Designing a nanobody against a DUF4258 protein

The target is a DUF4258 domain-containing protein from Sphingomonadaceae, and the sequence used here may be a single domain of it. Its binding site is mostly helical, mixing aromatic and charged side chains, with a loop alongside.

Target sequence: MIGTHYAVNAPMTNHALCRQQQRSIPQAVIDALLDFGERRPAGDGAESVYFTKRTWRRFASYVGVAVKGFERYRSCYVIEARDGTIVTAAFRH

Starting nanobody (VHH, 118 residues): QVQLQESGGGLVQAGGSLRLSCAASGSISSITSMGWYRQAPGKEREFVAAIFSYRSTLYADSVKGRFTISRDNAKNTVYLQMNSLKPEDTAVYYCAVLRLSSSFQHYWGQGTQVTVSS

Co-folded model of the target and the binder:
Amino acid sequence: MIGTHYAVNAPMTNHALCRQQQRSIPQAVIDALLDFGERRPAGDGAESVYFTKRTWRRFASYVGVAVKGFERYRSCYVIEARDGTIVTAAFRH
Amino acid sequence: QVQLQESGGGLVQAGGSLRLSCAASGSISSITSMGWYRQAPGKEREFVAAIFSYRSTLYADSVKGRFTISRDNAKNTVYLQMNSLKPEDTAVYYCAVLRLSSSFQHYWGQGTQVTVSS
Repeated sequence: MIGTHYAVNAPMTNHALCRQQQRSIPQAVIDALLDFGERRPAGDGAESVYFTKRTWRRFASYVGVAVKGFERYRSCYVIEARDGTIVTAAFRH
Repeated sequence: QVQLQESGGGLVQAGGSLRLSCAASGSISSITSMGWYRQAPGKEREFVAAIFSYRSTLYADSVKGRFTISRDNAKNTVYLQMNSLKPEDTAVYYCAVLRLSSSFQHYWGQGTQVTVSS
């Protein structure tokens, strides 16, 4: 995307990128978590970002039937470090 | 409050293209996702496309490959480039934005008509 100077992907460590790839987590899932997800402290200033029943419902209402491609990622979460960098992406349960 | 103004609708022949724009104003500091919906006569409003804060995109299957959503955060504007238009794309197109603050808020524009003639 040459020409869009401020188009920025979510900042991720190399480890988080590798885990994202290994676990086949689409970038749109990471970005949806960051826009919609519930946040809870995870130690050392980090936060866990994940879908609750309520935040998932908001996301599903927003994207309508397109959510069907995302149902398997409902248990996905990320850990965001104090500086805003994503340090892991994984599944709960 | 957020105000949304859509533009760029009109009448176009099948196979043609249109570019929709939607500018957000007002209390815009917490806007996250931006998107497009449409409603054809006699049908429920349906999702078309979304673009997240970090620029990932999501499309309805019916428009994938033909439509492109983009955003300009400096102008707080979301765009929908619609190519290879079909009569089935005829609808009122609505801009939607999500504002995440102390409360979760959806905002909708007034809509812009797109009519695709065969």

Numbering is sequential along each chain and follows no antibody scheme. At the start, the binder's CDR1 loop meets target Asp35 and Tyr62, CDR2 lies against the helix bearing target Asp31 and Asp35, and CDR3 reaches target Phe36, Arg58 and Tyr62. All structures are computed, and each effect comes from comparing predicted interfaces, with nothing measured. Every candidate is one mutation of the running best, initially the starting nanobody.

We begin with S33W in CDR1, where serine rests against target Tyr62. Applied to the running best, S33W is predicted to disfavor binding. Tryptophan keeps that contact and adds target Phe36, while binder His106 gains a hydrogen bond to target Tyr62. Its bulk may strain the fit, so extra contacts need not mean a better interface.

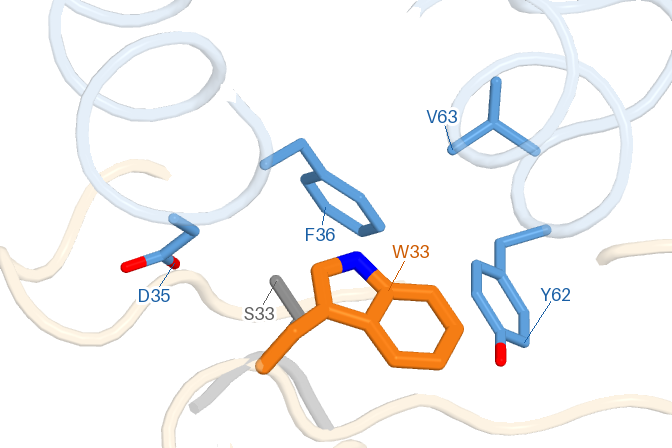
S33W beside target Asp35, Phe36, Tyr62 and Val63, with the old side chain gray, the new one orange and target residues blue. Dashes in these pictures mark polar contacts in a single prediction; the text goes by what most predictions agree on, which may be fewer bonds.

R55L replaces a CDR2 arginine that grazes target Tyr6, Ala7, Val8 and Asp31. Should it be adopted, the target is expected to be held about equally tightly. Leucine settles against target Val8, but binder Tyr54 leaves target Pro11 and binder Leu98 leaves target Tyr62, so small gains and losses may cancel.

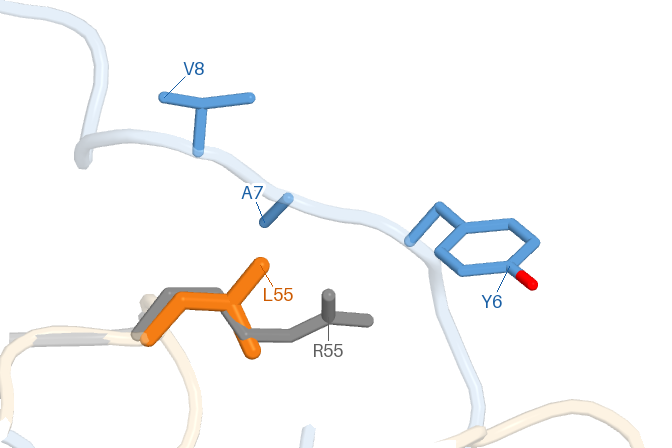
R55L beside target Tyr6, Ala7 and Val8.

S53Y alters a CDR2 serine that hydrogen-bonds to target Asp35 through both backbone and side chain. Once this mutation is made, the binder is predicted to bind more loosely. Only the backbone bond survives, probably because tyrosine carries its hydroxyl too far out to meet the carboxylate.

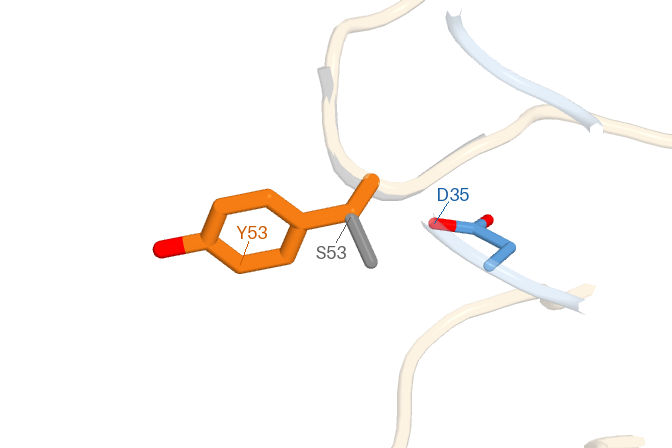
S53Y beside target Asp35.

F52V changes the CDR2 phenylalanine lying against target Asp31, Ala32, Asp35, Phe36 and Phe59. With F52V in place, predicted binding is far weaker than for the running best. No reliable arrangement of the complex emerges, so there are no new contacts to inspect. Valine is presumably too short to fill the ring's space.

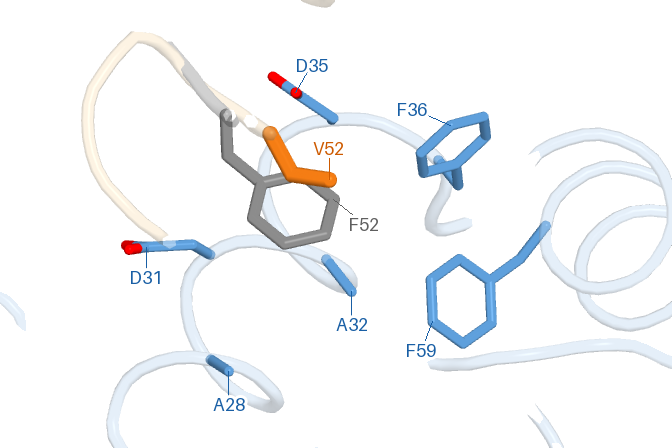
F52V with target Ala28, Asp31, Ala32, Asp35, Phe36 and Phe59.

R55Y returns to the binder arginine that skims the target loop around Val8. The computed outcome is a complex of about unchanged stability. Tyrosine leans on target Ala7 and Val8, with the same losses elsewhere that leucine brings. Together, these candidates suggest that the position accepts quite different chemistries.

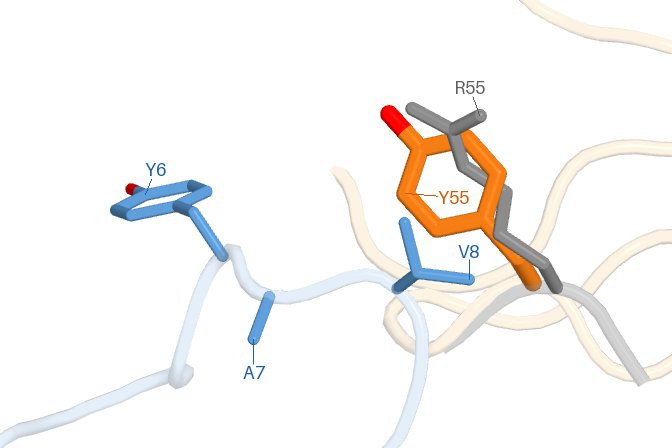
R55Y beside target Tyr6, Ala7 and Val8.

F104D puts an acid in CDR3, where phenylalanine touches target Phe36 and Arg58. Applied to the running best, it is predicted to be binding-neutral. Aspartate gives up target Phe36 and forms salt bridges with target Arg54 and Arg58. Charged groups must shed water to pair, and the bridges may only repay that cost and the lost packing.

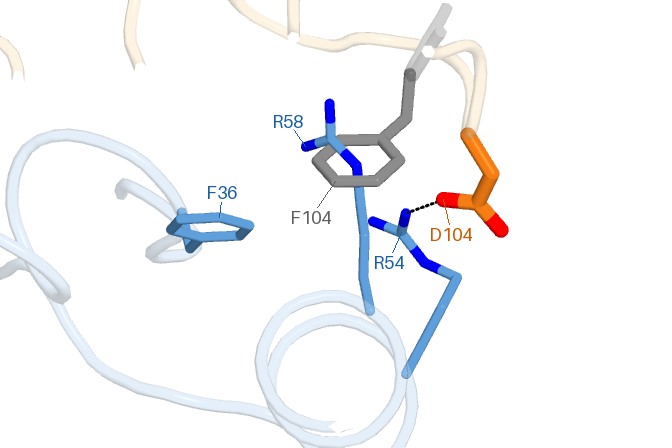
F104D beside target Phe36, Arg54 and Arg58.

L100I reshapes a CDR3 leucine that only brushes target Asp35. Should it be adopted, the predicted hold on the target stays about the same. Isoleucine makes an equally faint contact, so moving the branch probably changes little that the target meets.

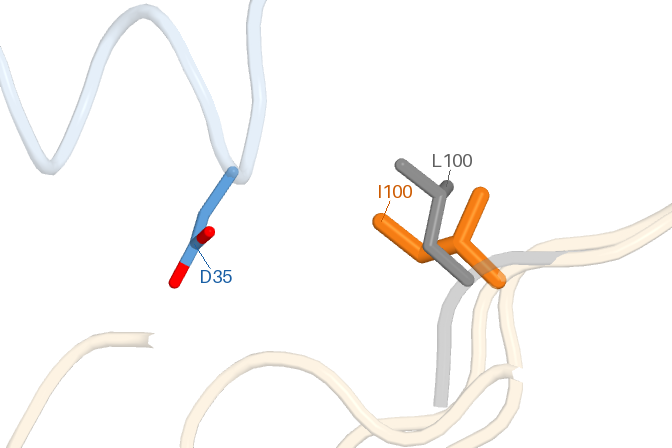
L100I beside target Asp35.

F104E tries the longer acid in place of the binder ring that meets target Phe36 and Arg58. Once it is introduced, the binder is expected to bind much as before. Glutamate forms a salt bridge with target Arg54 and lies along target Arg58, apparently another even trade of packing for charge pairing.

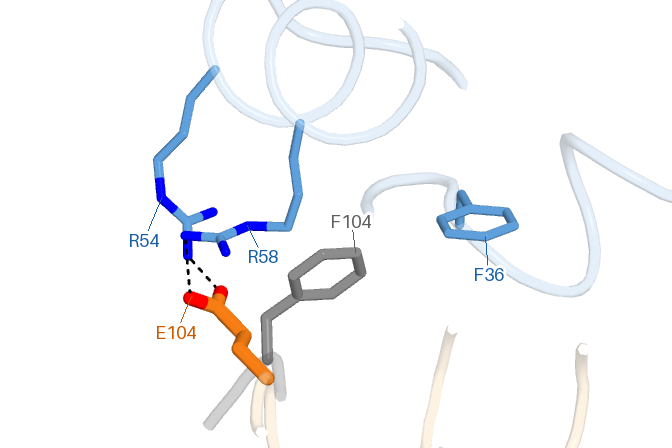
F104E beside target Phe36, Arg54 and Arg58.

S33T adds a methyl group to the CDR1 serine next to target Tyr62. With S33T in place, predicted binding is stronger than for the running best. Threonine hydrogen-bonds to target Asp35 through backbone and side chain and packs against target Phe36 and Tyr62. The backbone of binder Ala96 also gains a hydrogen bond to that tyrosine, although binder Leu98 loses touch with it. Unlike tryptophan, threonine keeps a hydroxyl and adds little bulk, which probably suits a spot where an acid adjoins aromatic rings. S33T is carried forward.

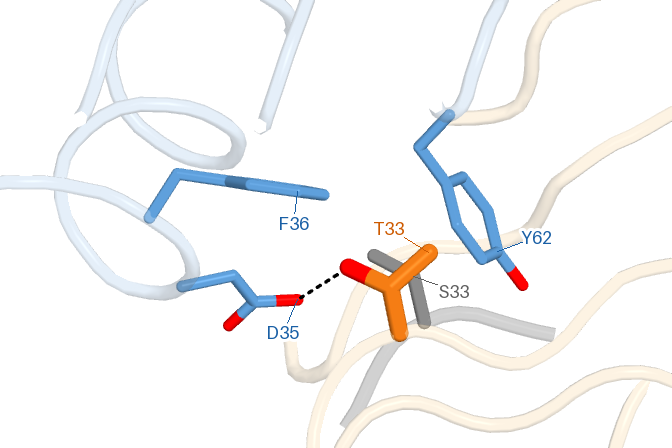
S33T beside target Asp35, Phe36 and Tyr62.

F104Y adds a hydroxyl to the CDR3 ring touching target Phe36 and Arg58. The predicted outcome leaves the complex essentially as stable as before. Tyrosine retains only target Arg58, suggesting that contact with target Phe36 from here is dispensable.

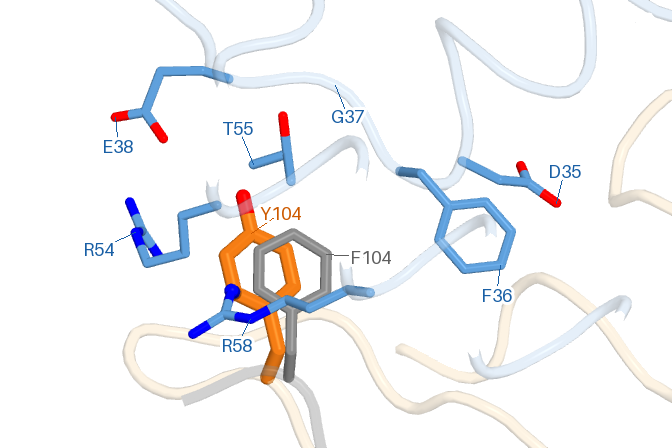
F104Y with nearby target residues including Phe36, Arg54 and Arg58.

T32L replaces a CDR1 threonine resting on target Asp35. Applied to the running best, it is modelled as binding-neutral. Leucine rests on the same residue, and binder Tyr54 picks up target Pro11. A hydrocarbon side chain offers the carboxylate no polar partner, which may be why little changes.

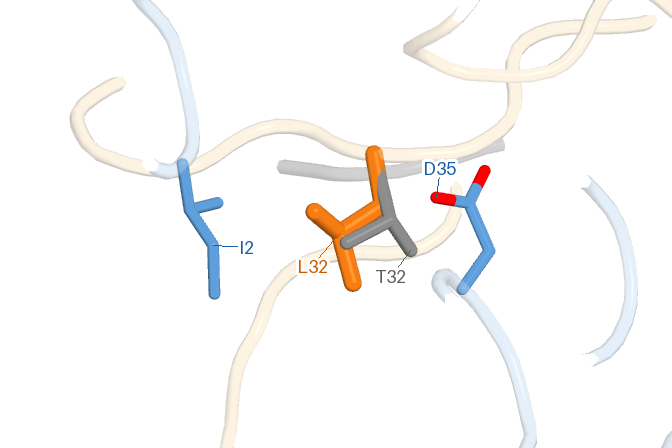
T32L beside target Ile2 and Asp35.

S102R changes a CDR3 serine in glancing contact with target Arg58. Should it be adopted, the target is predicted to be held about as tightly. The new arginine finds no lasting partner on the target and may simply point into solvent.

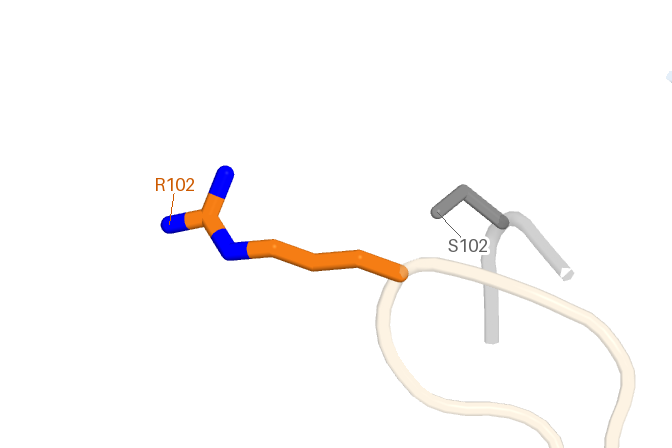
S102R, with the old binder laid onto the new pose and no target residue close enough to draw.

F52Y adds a hydroxyl to the CDR2 ring set among target Asp31, Ala32, Asp35, Phe36 and Phe59. Once it is made, the binder is predicted to bind far more loosely. Tyrosine keeps these neighbors and adds target Ala28, but binder Thr33 loses its backbone bond to target Asp35, and binder Tyr54 leaves target Asn9 and Ala10. The hydroxyl probably fits poorly in this snug space and displaces the surrounding loops.

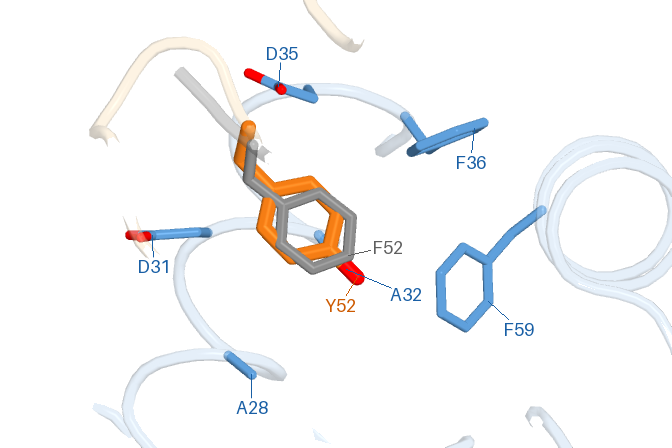
F52Y among target Ala28, Asp31, Ala32, Asp35, Phe36 and Phe59.

F52L swaps the same ring, with the same neighbors, for a branched hydrocarbon. With F52L in place, computed binding is far weaker than for the running best. Leucine reaches only target Asp31 and Ala32, and binder Thr33 again loses its backbone bond to target Asp35. Hydrophobicity alone seems insufficient without phenylalanine's size and flat shape.

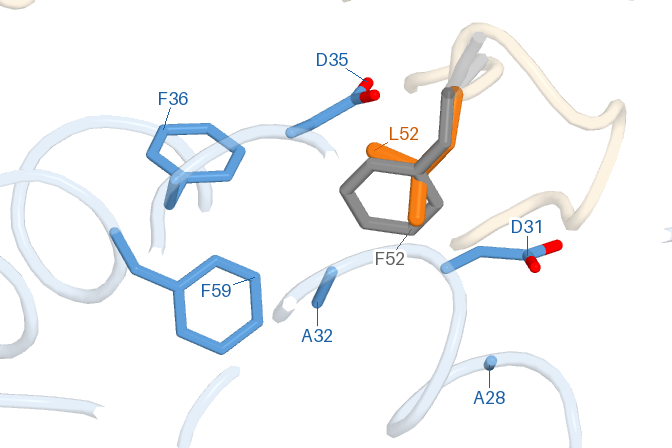
F52L among target Ala28, Asp31, Ala32, Asp35, Phe36 and Phe59.

M34R replaces a CDR1 methionine that now scarcely meets target Tyr62. The modelled outcome is a complex about as stable as before. Arginine makes no persistent target contact, so this side chain likely contributes little to the interface.

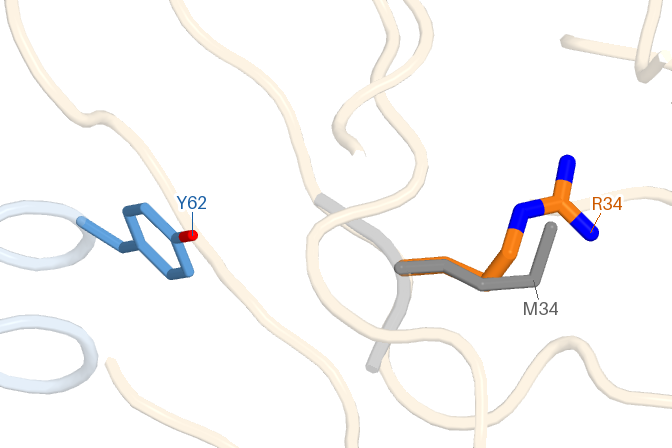
M34R beside target Tyr62.

S53R revisits the CDR2 serine whose backbone and hydroxyl bond to target Asp35. Applied to the running best, S53R is predicted to favor binding. Arginine keeps the backbone bond, forms a salt bridge with target Asp35 and hydrogen-bonds to the backbone of target Leu34, while binder Tyr54 regains target Pro11. These gains apparently outweigh the like charge of nearby target Arg39. Comparison with tyrosine suggests that a large side chain works here if it engages the acid. S53R joins S33T in the running best.

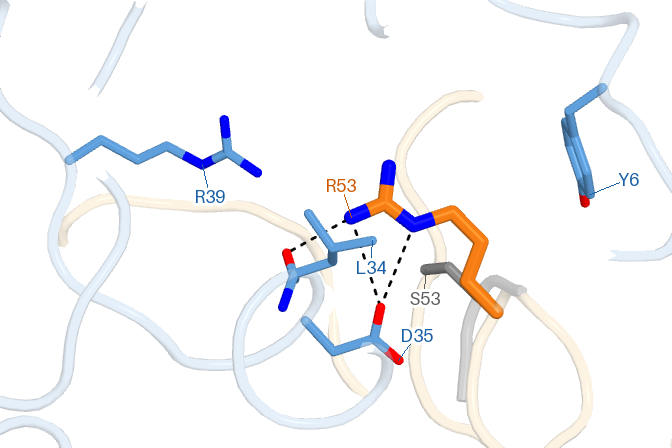
S53R beside target Tyr6, Leu34, Asp35 and Arg39.

F104Y is tried on this new background, where binder Phe104 touches only target Arg58. Should it be adopted, the expected hold on the target is about equally tight. Tyrosine makes the same contact, and its hydroxyl appears to add nothing.

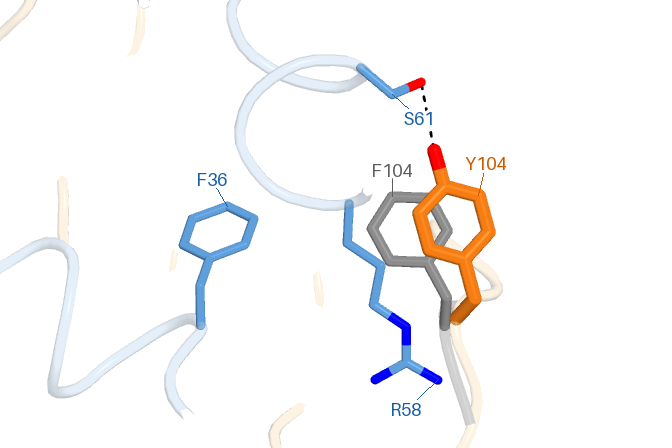
F104Y beside target Phe36, Arg58 and Ser61.

S29F enlarges a CDR1 serine that has no stable contact with the target. Once it is introduced, the binder is predicted to bind much as before. Phenylalanine finds no steady partner either, probably because the position lies outside the interface.

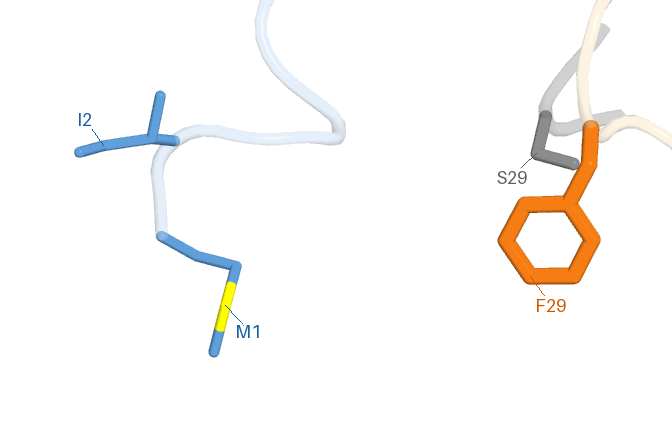
S29F with target Met1 and Ile2.

Y54R replaces the CDR2 tyrosine lying on target Asn9, Ala10, Pro11 and Leu34. With Y54R in place, predicted binding is about the same as for the running best. Arginine keeps target Leu34 but leaves the loop, instead touching target Ile86, pairing with target Glu80 and hydrogen-bonding to the backbone of target Gly84. Binder Arg55 also loses target Val8. One set of contacts seems to replace another of similar worth.

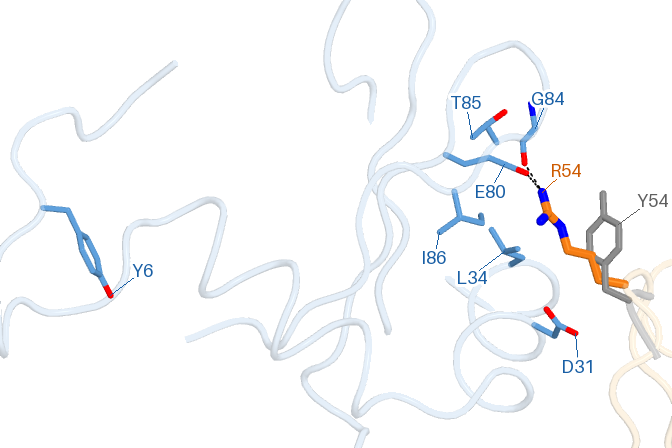
Y54R with nearby target residues including Leu34, Glu80, Gly84 and Ile86.

The best design overall is S33T+S53R. It is predicted to bind far better than the starting nanobody, and its interface is modelled with confidence.

Final sequence: QVQLQESGGGLVQAGGSLRLSCAASGSISSITTMGWYRQAPGKEREFVAAIFRYRSTLYADSVKGRFTISRDNAKNTVYLQMNSLKPEDTAVYYCAVLRLSSSFQHYWGQGTQVTVSS

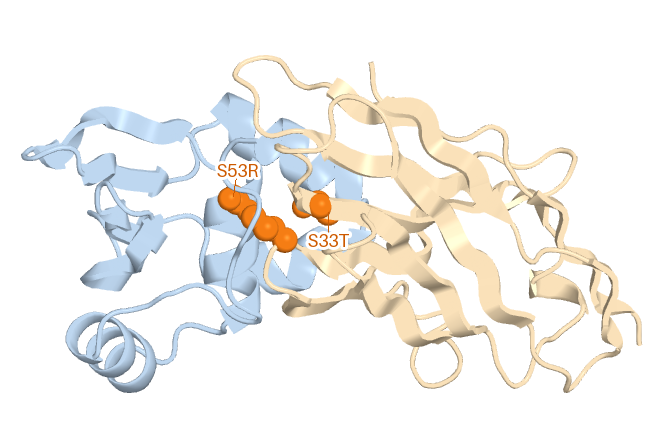
The final complex, with the target pale blue, the binder pale orange and the S33T+S53R side chains as orange spheres.

The predictions favor a binder that surrounds target Asp35 with polar partners while packing against the neighboring aromatic rings. That means a small, hydroxyl-bearing threonine at binder position 33, and an arginine at position 53 that reaches both the acid and the target backbone. At binder position 52 they strongly favor phenylalanine, lying against target Phe36, Phe59 and Phe70. Binder Tyr37, Phe47 and Leu58 cover the patch around target Tyr62 and Val63, and binder Ser56 bonds to target Asp31, although no mutation tests their importance.

The predictions argue against valine, leucine or tyrosine at binder position 52, tryptophan at 33, and a residue at 53 that gives up the side-chain bond to target Asp35. They are largely indifferent to the mutations tried at binder positions 29, 32, 34, 54, 55, 100, 102 and 104, even those that add salt bridges. What they reward is added bonding around target Asp35, with binder Phe52 kept in place.